Interviewer: The target is a von Willebrand factor type A domain protein from Prevotellaceae: MTTEGQEKTTTLWVLLDVSNCMRGATIESARNVLQQYVLSQLMMSGLKISLITFGNTASLLTDEPSAIEEFQLPEEFTIGGMCNLSDALSLCNNLIAQDDKILLLTKGYTTDSYGNQNHILDNDCHVVMLDSSSNRVPVTLSSYFSGRLKVYNMKEESLKELSVNLKCVIK

The starting minibinder is: HEDEDLSSSERRRRRRREIDRKFDELDEKLKEFVERFDERLEEALRRGGAGAADVVQDFREGFNGFYDQFAELERELERVA

The two are predicted to dock like this:
């Protein structure tokens, strides 16, 4: 068993919307999704996790990804600003490895313009549409991704599918 | 001093609730605005993309307005925090 053998460990990059539209119940719903359908389900998976929050600008929670077992969500998030997804993707793109996964939690009210050039190609990308019972994604959000975006809503069966798909090592 | 502190605390809580209502109203307006933007943009893209840049331009001032209004509410919140 290797203490150094995790040279190419996959990281799950969580991009959490903390803009003003997330105030109140919505940020609590995002926390619940992360705790119940992500962190608890990926225990002992061998994945690492990193959290980027974004409002007007994106912020990385820690300098390095953590093992899922060691990761703790902040007790509170500072909510503010507009949903600058472009900044979050730009920050993520500077750090992400080819085999890493992306999980975006948002209401989809991105304020960046259509045609932004920050795309994350070839990664396994997932979005949870908060406060939604459908998988409809605004064009402004989907335009940041090259068609490899898996979409989830707040229905229990959809969130269970998220858990299953995040555990999938190959696809 | 105690009566003034209690009255001051109640004014602060009342102001905070007022600010929270303004956030909720602005959030609902932004939601409606984004839905209209997305509908217009989706239509332009369905027609081969002609006019997509015009839709973005038409909505830019509105997005800037929401940014400014939210920033002002954030400043108001800081003053009562």

Designer: Every structure here is computed, and every statement about binding is a prediction from those models rather than a measurement.

Interviewer: The first trial changes the binder's leucine 41 to tyrosine and phenylalanine 66 to leucine. What happens?

Designer: The pair is predicted to weaken binding sharply. Leu41, on the first helix, rests against target Tyr114, while Phe66, on the second, only grazes target Met82. The mutant cannot be placed reliably on the target, so neither mutation can be singled out.

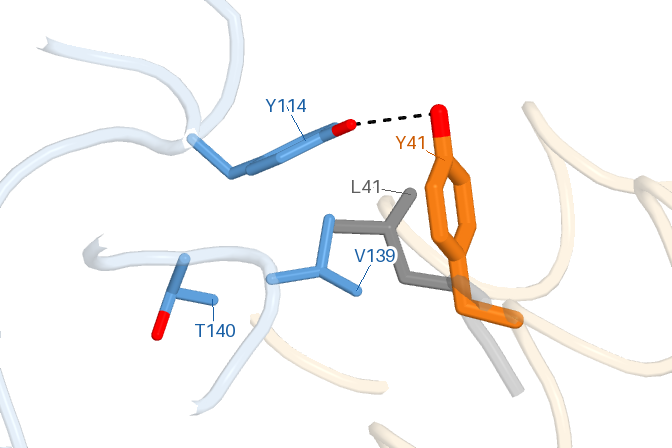
Leucine 41 to tyrosine near target Tyr114, Val139 and Thr140, with the old side chain gray, the new one orange and target residues blue. In every panel, a dashed line is a polar contact in that particular model; a bond that most other predictions lack is treated as absent in the text.

Interviewer: What about leucine 30 to methionine with aspartate 38 to glutamate?

Designer: Predicted binding is much weaker. Leu30 contacts target Met82, and Asp38 lies against target Pro138 while hydrogen bonding to the backbone of Val139. Glutamate's extra length might spoil that bond, but the mutant's placement is too uncertain to tell.

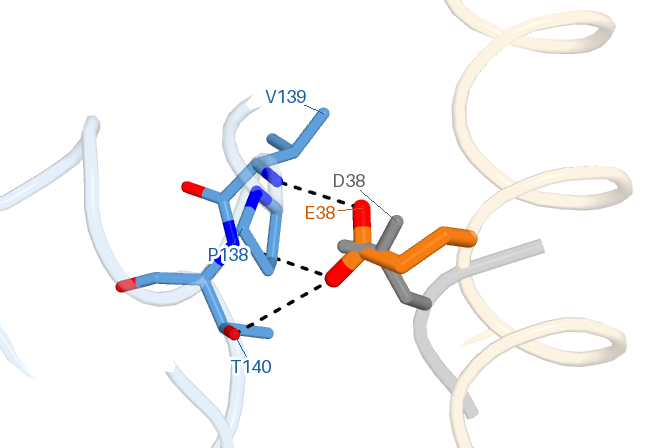
Aspartate 38 to glutamate beside target Pro138, Val139 and Thr140.

Interviewer: And phenylalanine 23 to leucine alone?

Designer: That is predicted to weaken binding greatly. The first-helix ring lies against target Asn20 and Arg23, which leucine hardly reaches, and binder Glu74 also loses its hydrogen bond to Asn20. A broad, flat side chain probably supports this edge of the interface.

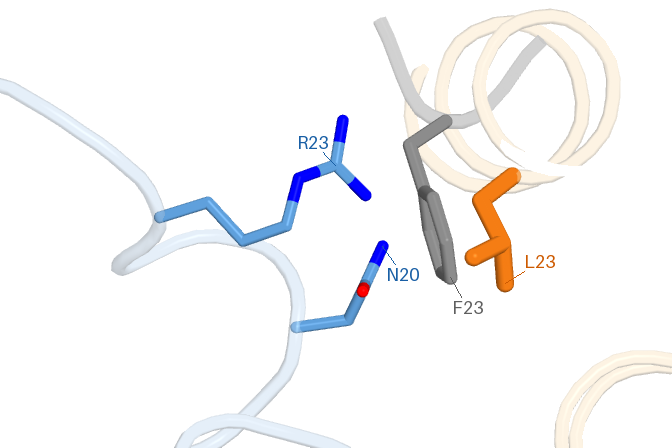
Phenylalanine 23 to leucine beside target Asn20 and Arg23.

Interviewer: How does phenylalanine 70 to tyrosine fare?

Designer: Predicted binding is essentially unchanged. Either ring, on the second helix, meets target Asn20 and Met82. Elsewhere, a salt bridge from binder Asp27 to target Lys107 gives way to one from binder Lys31 to target Asp131. The starting design remains the baseline.

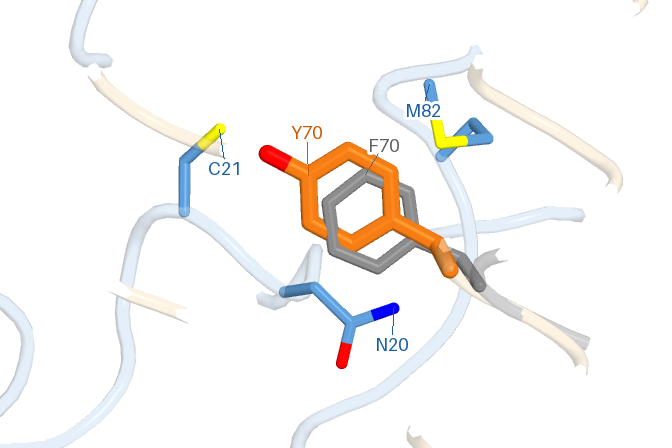
Phenylalanine 70 to tyrosine near target Asn20, Cys21 and Met82.

Interviewer: Suppose we change arginine 17 to glutamine and valine 34 to tyrosine.

Designer: Together they are predicted to strengthen binding, and both enter the baseline. Position 17 has no lasting target contact either way. Val34, on the first helix, touches only target Tyr109. Tyrosine extends to Thr110 and Pro138, hydrogen bonding with Thr110, including its backbone, and Thr140. Although binder Val56 loses target Tyr114, a ring with a polar tip seems well suited to this threonine-lined patch. It is the likelier contributor, but is not tested alone.

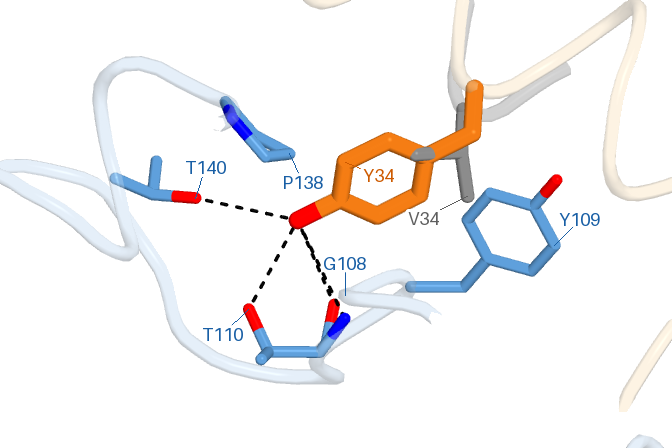
Valine 34 to tyrosine among target Tyr109, Thr110, Pro138 and Thr140.

Interviewer: From there, glutamate 42 to valine and phenylalanine 59 to leucine?

Designer: The models predict far weaker binding. Glu42 forms a salt bridge with target Arg136 and leans on Val139; valine loses the bridge and scarcely meets Val139. Position 59 trades faint contact with the target loop around Thr111 for faint contact with Thr140. The lost charge pair is a plausible cause, though leucine may contribute.

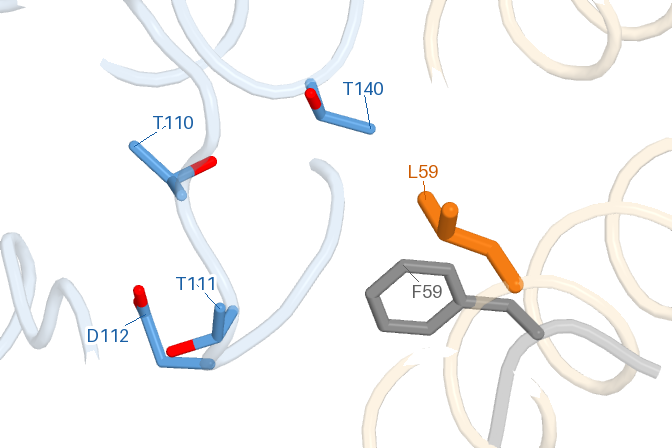
Phenylalanine 59 to leucine near target Thr110, Thr111, Asp112 and Thr140.

Interviewer: What comes of aspartate 38 to asparagine with glutamate 74 to arginine?

Designer: They are predicted to weaken binding severely. In this baseline, Asp38 also pairs with target Arg136, while Glu74, on the second helix, hydrogen bonds to target Asn20 and the Gly81 backbone. Both negative charges vanish, and arginine cannot accept hydrogen bonds as glutamate does. No dependable complex emerges to show which loss matters.

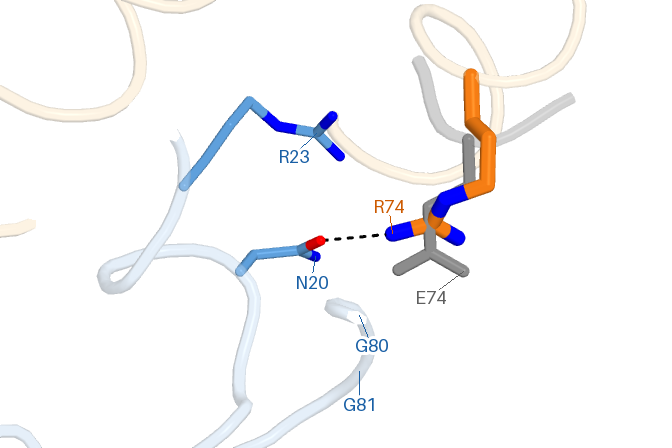
Glutamate 74 to arginine near target Asn20, Arg23, Gly80 and Gly81.

Interviewer: And tyrosine 67 to glutamate?

Designer: This mutation is predicted to strengthen binding and is carried forward. Both side chains touch target Met82 from the second helix, so the contacts don't explain the gain. An aromatic ring is apparently unnecessary here.

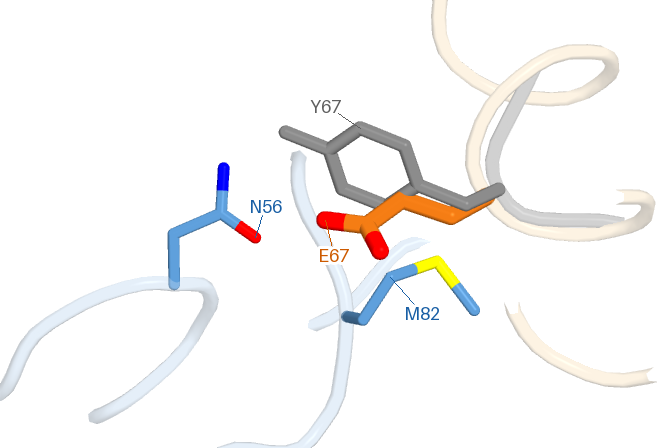
Tyrosine 67 to glutamate near target Asn56 and Met82.

Interviewer: How about phenylalanine 23 to tyrosine plus lysine 31 to methionine?

Designer: Predicted binding weakens dramatically. Phe23 normally meets target Asn20 and Arg23, and Lys31 lies along target Tyr109. The mutant has no trustworthy bound arrangement, so the added hydroxyl, the missing charge or both could be responsible.

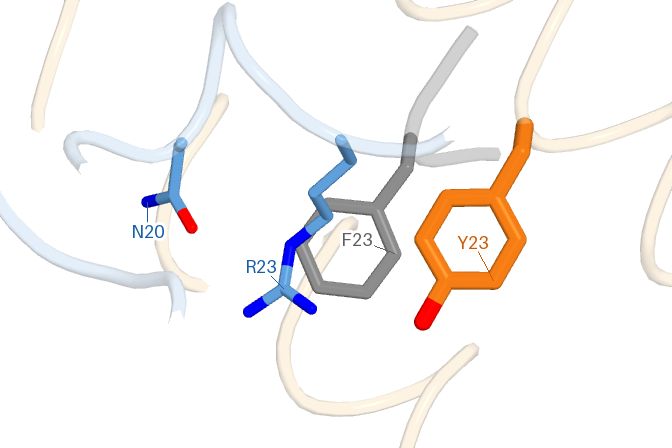
Phenylalanine 23 to tyrosine beside target Asn20 and Arg23.

Interviewer: What if lysine 31 to tyrosine accompanies phenylalanine 70 to tyrosine?

Designer: That combination is predicted to weaken binding. Both positions keep their target partners, Tyr109 for 31 and Asn20 and Met82 for 70. Nearby contacts shift, and binder Asp27 loses its bridge to target Lys107. Since Tyr70 alone is neutral in the starting design, suspicion falls on replacing the lysine, though the mechanism is unclear.

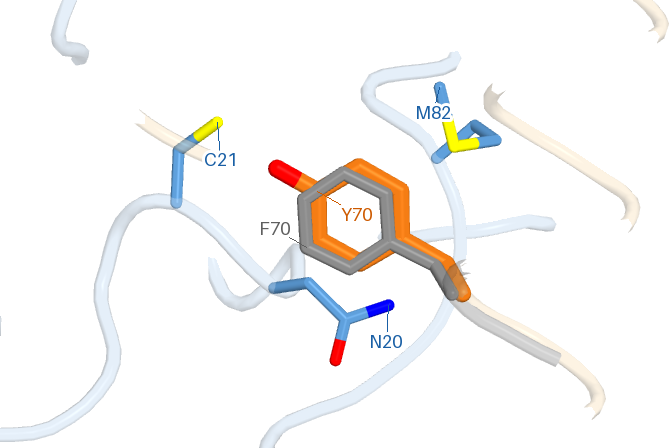
Phenylalanine 70 to tyrosine, in the double mutant, near target Asn20, Cys21 and Met82.

Interviewer: Take aspartate 27 to asparagine with arginine 60 to glutamine.

Designer: Stronger binding is predicted, and both join the baseline. Asp27 touches target Cys21 and pairs with Lys107; asparagine instead hydrogen bonds to the target's Asn20 backbone, plausibly because its amide can act as a donor. Arg60 hydrogen bonds to target Ser113, which glutamine merely brushes. Binder Tyr34 and Phe37 engage target Thr140, and binder Val56 regains target Tyr114, while some contact with Met82 and Asn20 is lost. The binder may sit better overall, but the credit cannot be divided.

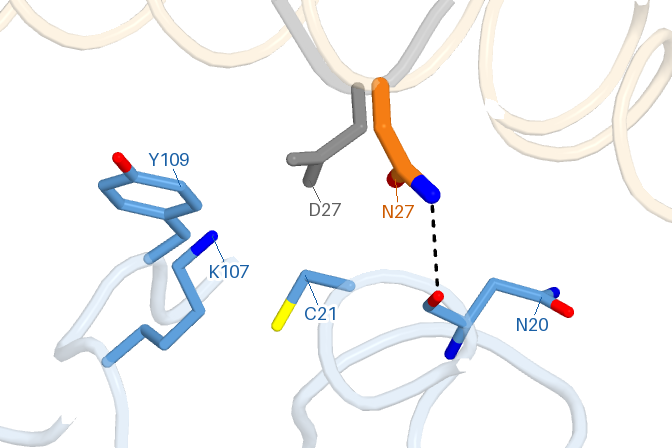
Aspartate 27 to asparagine near target Asn20, Cys21, Lys107 and Tyr109.

Interviewer: What does leucine 30 to phenylalanine do?

Designer: It leaves predicted binding about level, and leucine stays. Leu30 now contacts target Tyr109, and the larger ring adds Cys21 and Met82. However, binder Tyr34 loses its bond to target Thr140, and binder Phe37 and Val56 slip from their partners, perhaps cancelling the local gain.

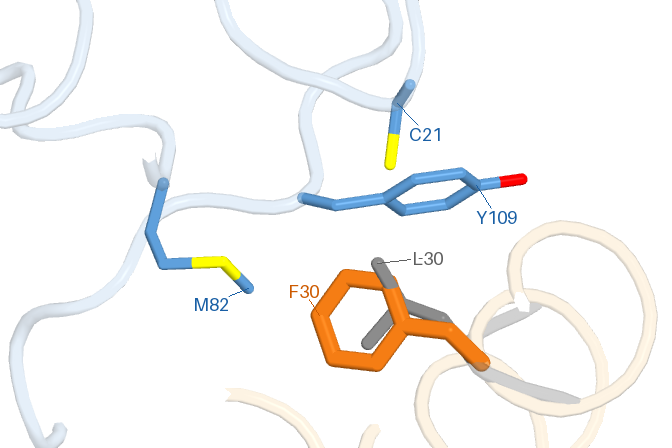
Leucine 30 to phenylalanine among target Cys21, Met82 and Tyr109.

Interviewer: And phenylalanine 63 to isoleucine with phenylalanine 70 to tyrosine?

Designer: Little change in binding is predicted, so the baseline holds. Isoleucine preserves the contact with target Thr111, and tyrosine those with Asn20 and Met82, though binder Glu74 loses touch with target Gly80. Position 63 seems able to manage with a smaller hydrophobic group.

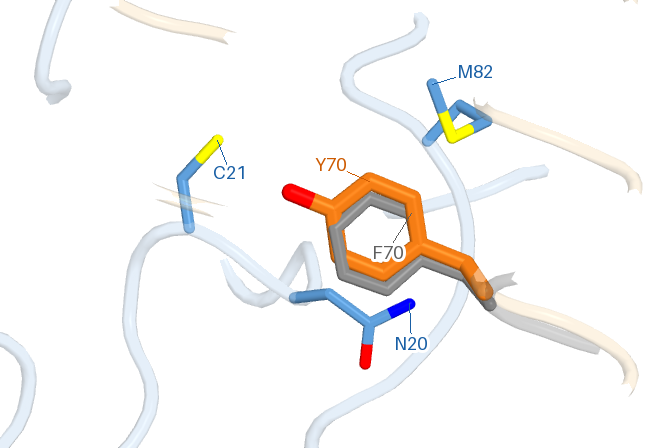
Phenylalanine 70 to tyrosine, in the Ile63 variant, near target Asn20, Cys21 and Met82.

Interviewer: What about valine 56 to asparagine?

Designer: Binding is predicted to stay much the same, so valine remains. It touches target Tyr114 from the second helix. Asparagine keeps that contact, adds Ser113 and hydrogen bonds to the Tyr114 backbone, while binder Phe59 and Phe63 gain contacts too. The cost of stripping water from an amide may offset those additions.

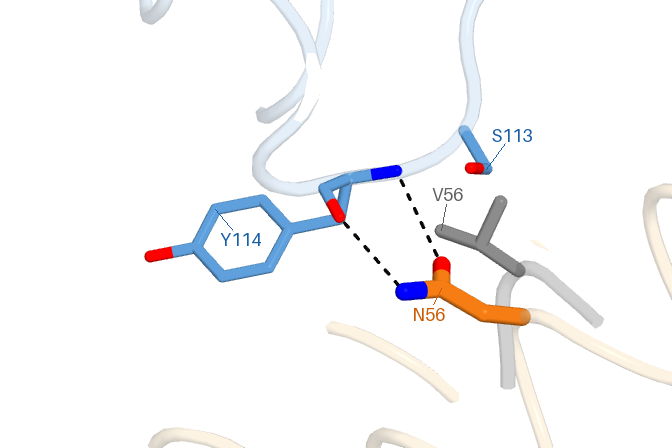
Valine 56 to asparagine beside target Ser113 and Tyr114.

Interviewer: And aspartate 38 to tyrosine with glutamate 74 to serine?

Designer: These are predicted to weaken binding substantially. Tyrosine cannot reproduce the salt bridge from Asp38 to target Arg136, and serine is probably too short to span target Asn20 and Gly81 as Glu74 does. With no credible placement for the mutant, both explanations remain inferences.

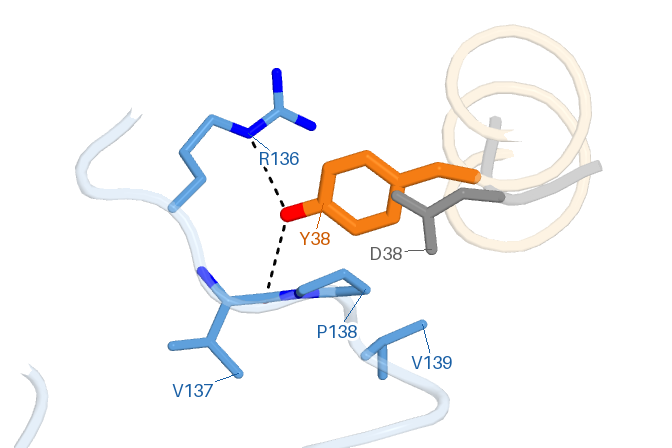
Aspartate 38 to tyrosine near target Arg136, Val137, Pro138 and Val139.

Interviewer: Which design comes out best?

Designer: The one carrying Gln17, Asn27, Tyr34, Gln60 and Glu67. It has a confidently modelled interface and is predicted to bind far more strongly than the start: HEDEDLSSSERRRRRRQEIDRKFDELNEKLKEFYERFDERLEEALRRGGAGAADVVQDFQEGFNGFEDQFAELERELERVA

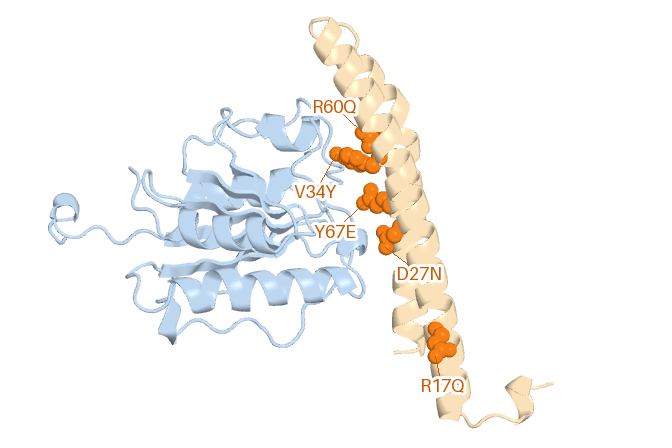
The final complex, with the target pale blue, the binder pale orange and side chains that differ from the start as orange spheres.

Interviewer: So what does this target want from a binder?

Designer: On the first helix, the predictions favor phenylalanine at 23 against target Asn20 and Arg23, asparagine at 27 by the Asn20 backbone, lysine at 31 along Tyr109, and tyrosine at 34 reaching Thr110 and Thr140. They also favor acids at 38 and 42 facing target Arg136, with leucines at 41 and 45 against Tyr114 and Val139. On the second helix, they favor glutamate at 67, an aromatic ring at 70 by target Met82, and glutamate at 74 bonding to Asn20 and Gly81. Positions 30, 56 and 63 tolerate some variation, but extra contacts there bring no predicted gain.

The clearest thing to avoid is shrinking binder Phe23 to leucine. Replacing Lys31, Asp38, Leu41, Glu42 or Glu74 also looks risky, although that evidence comes entirely from paired mutations.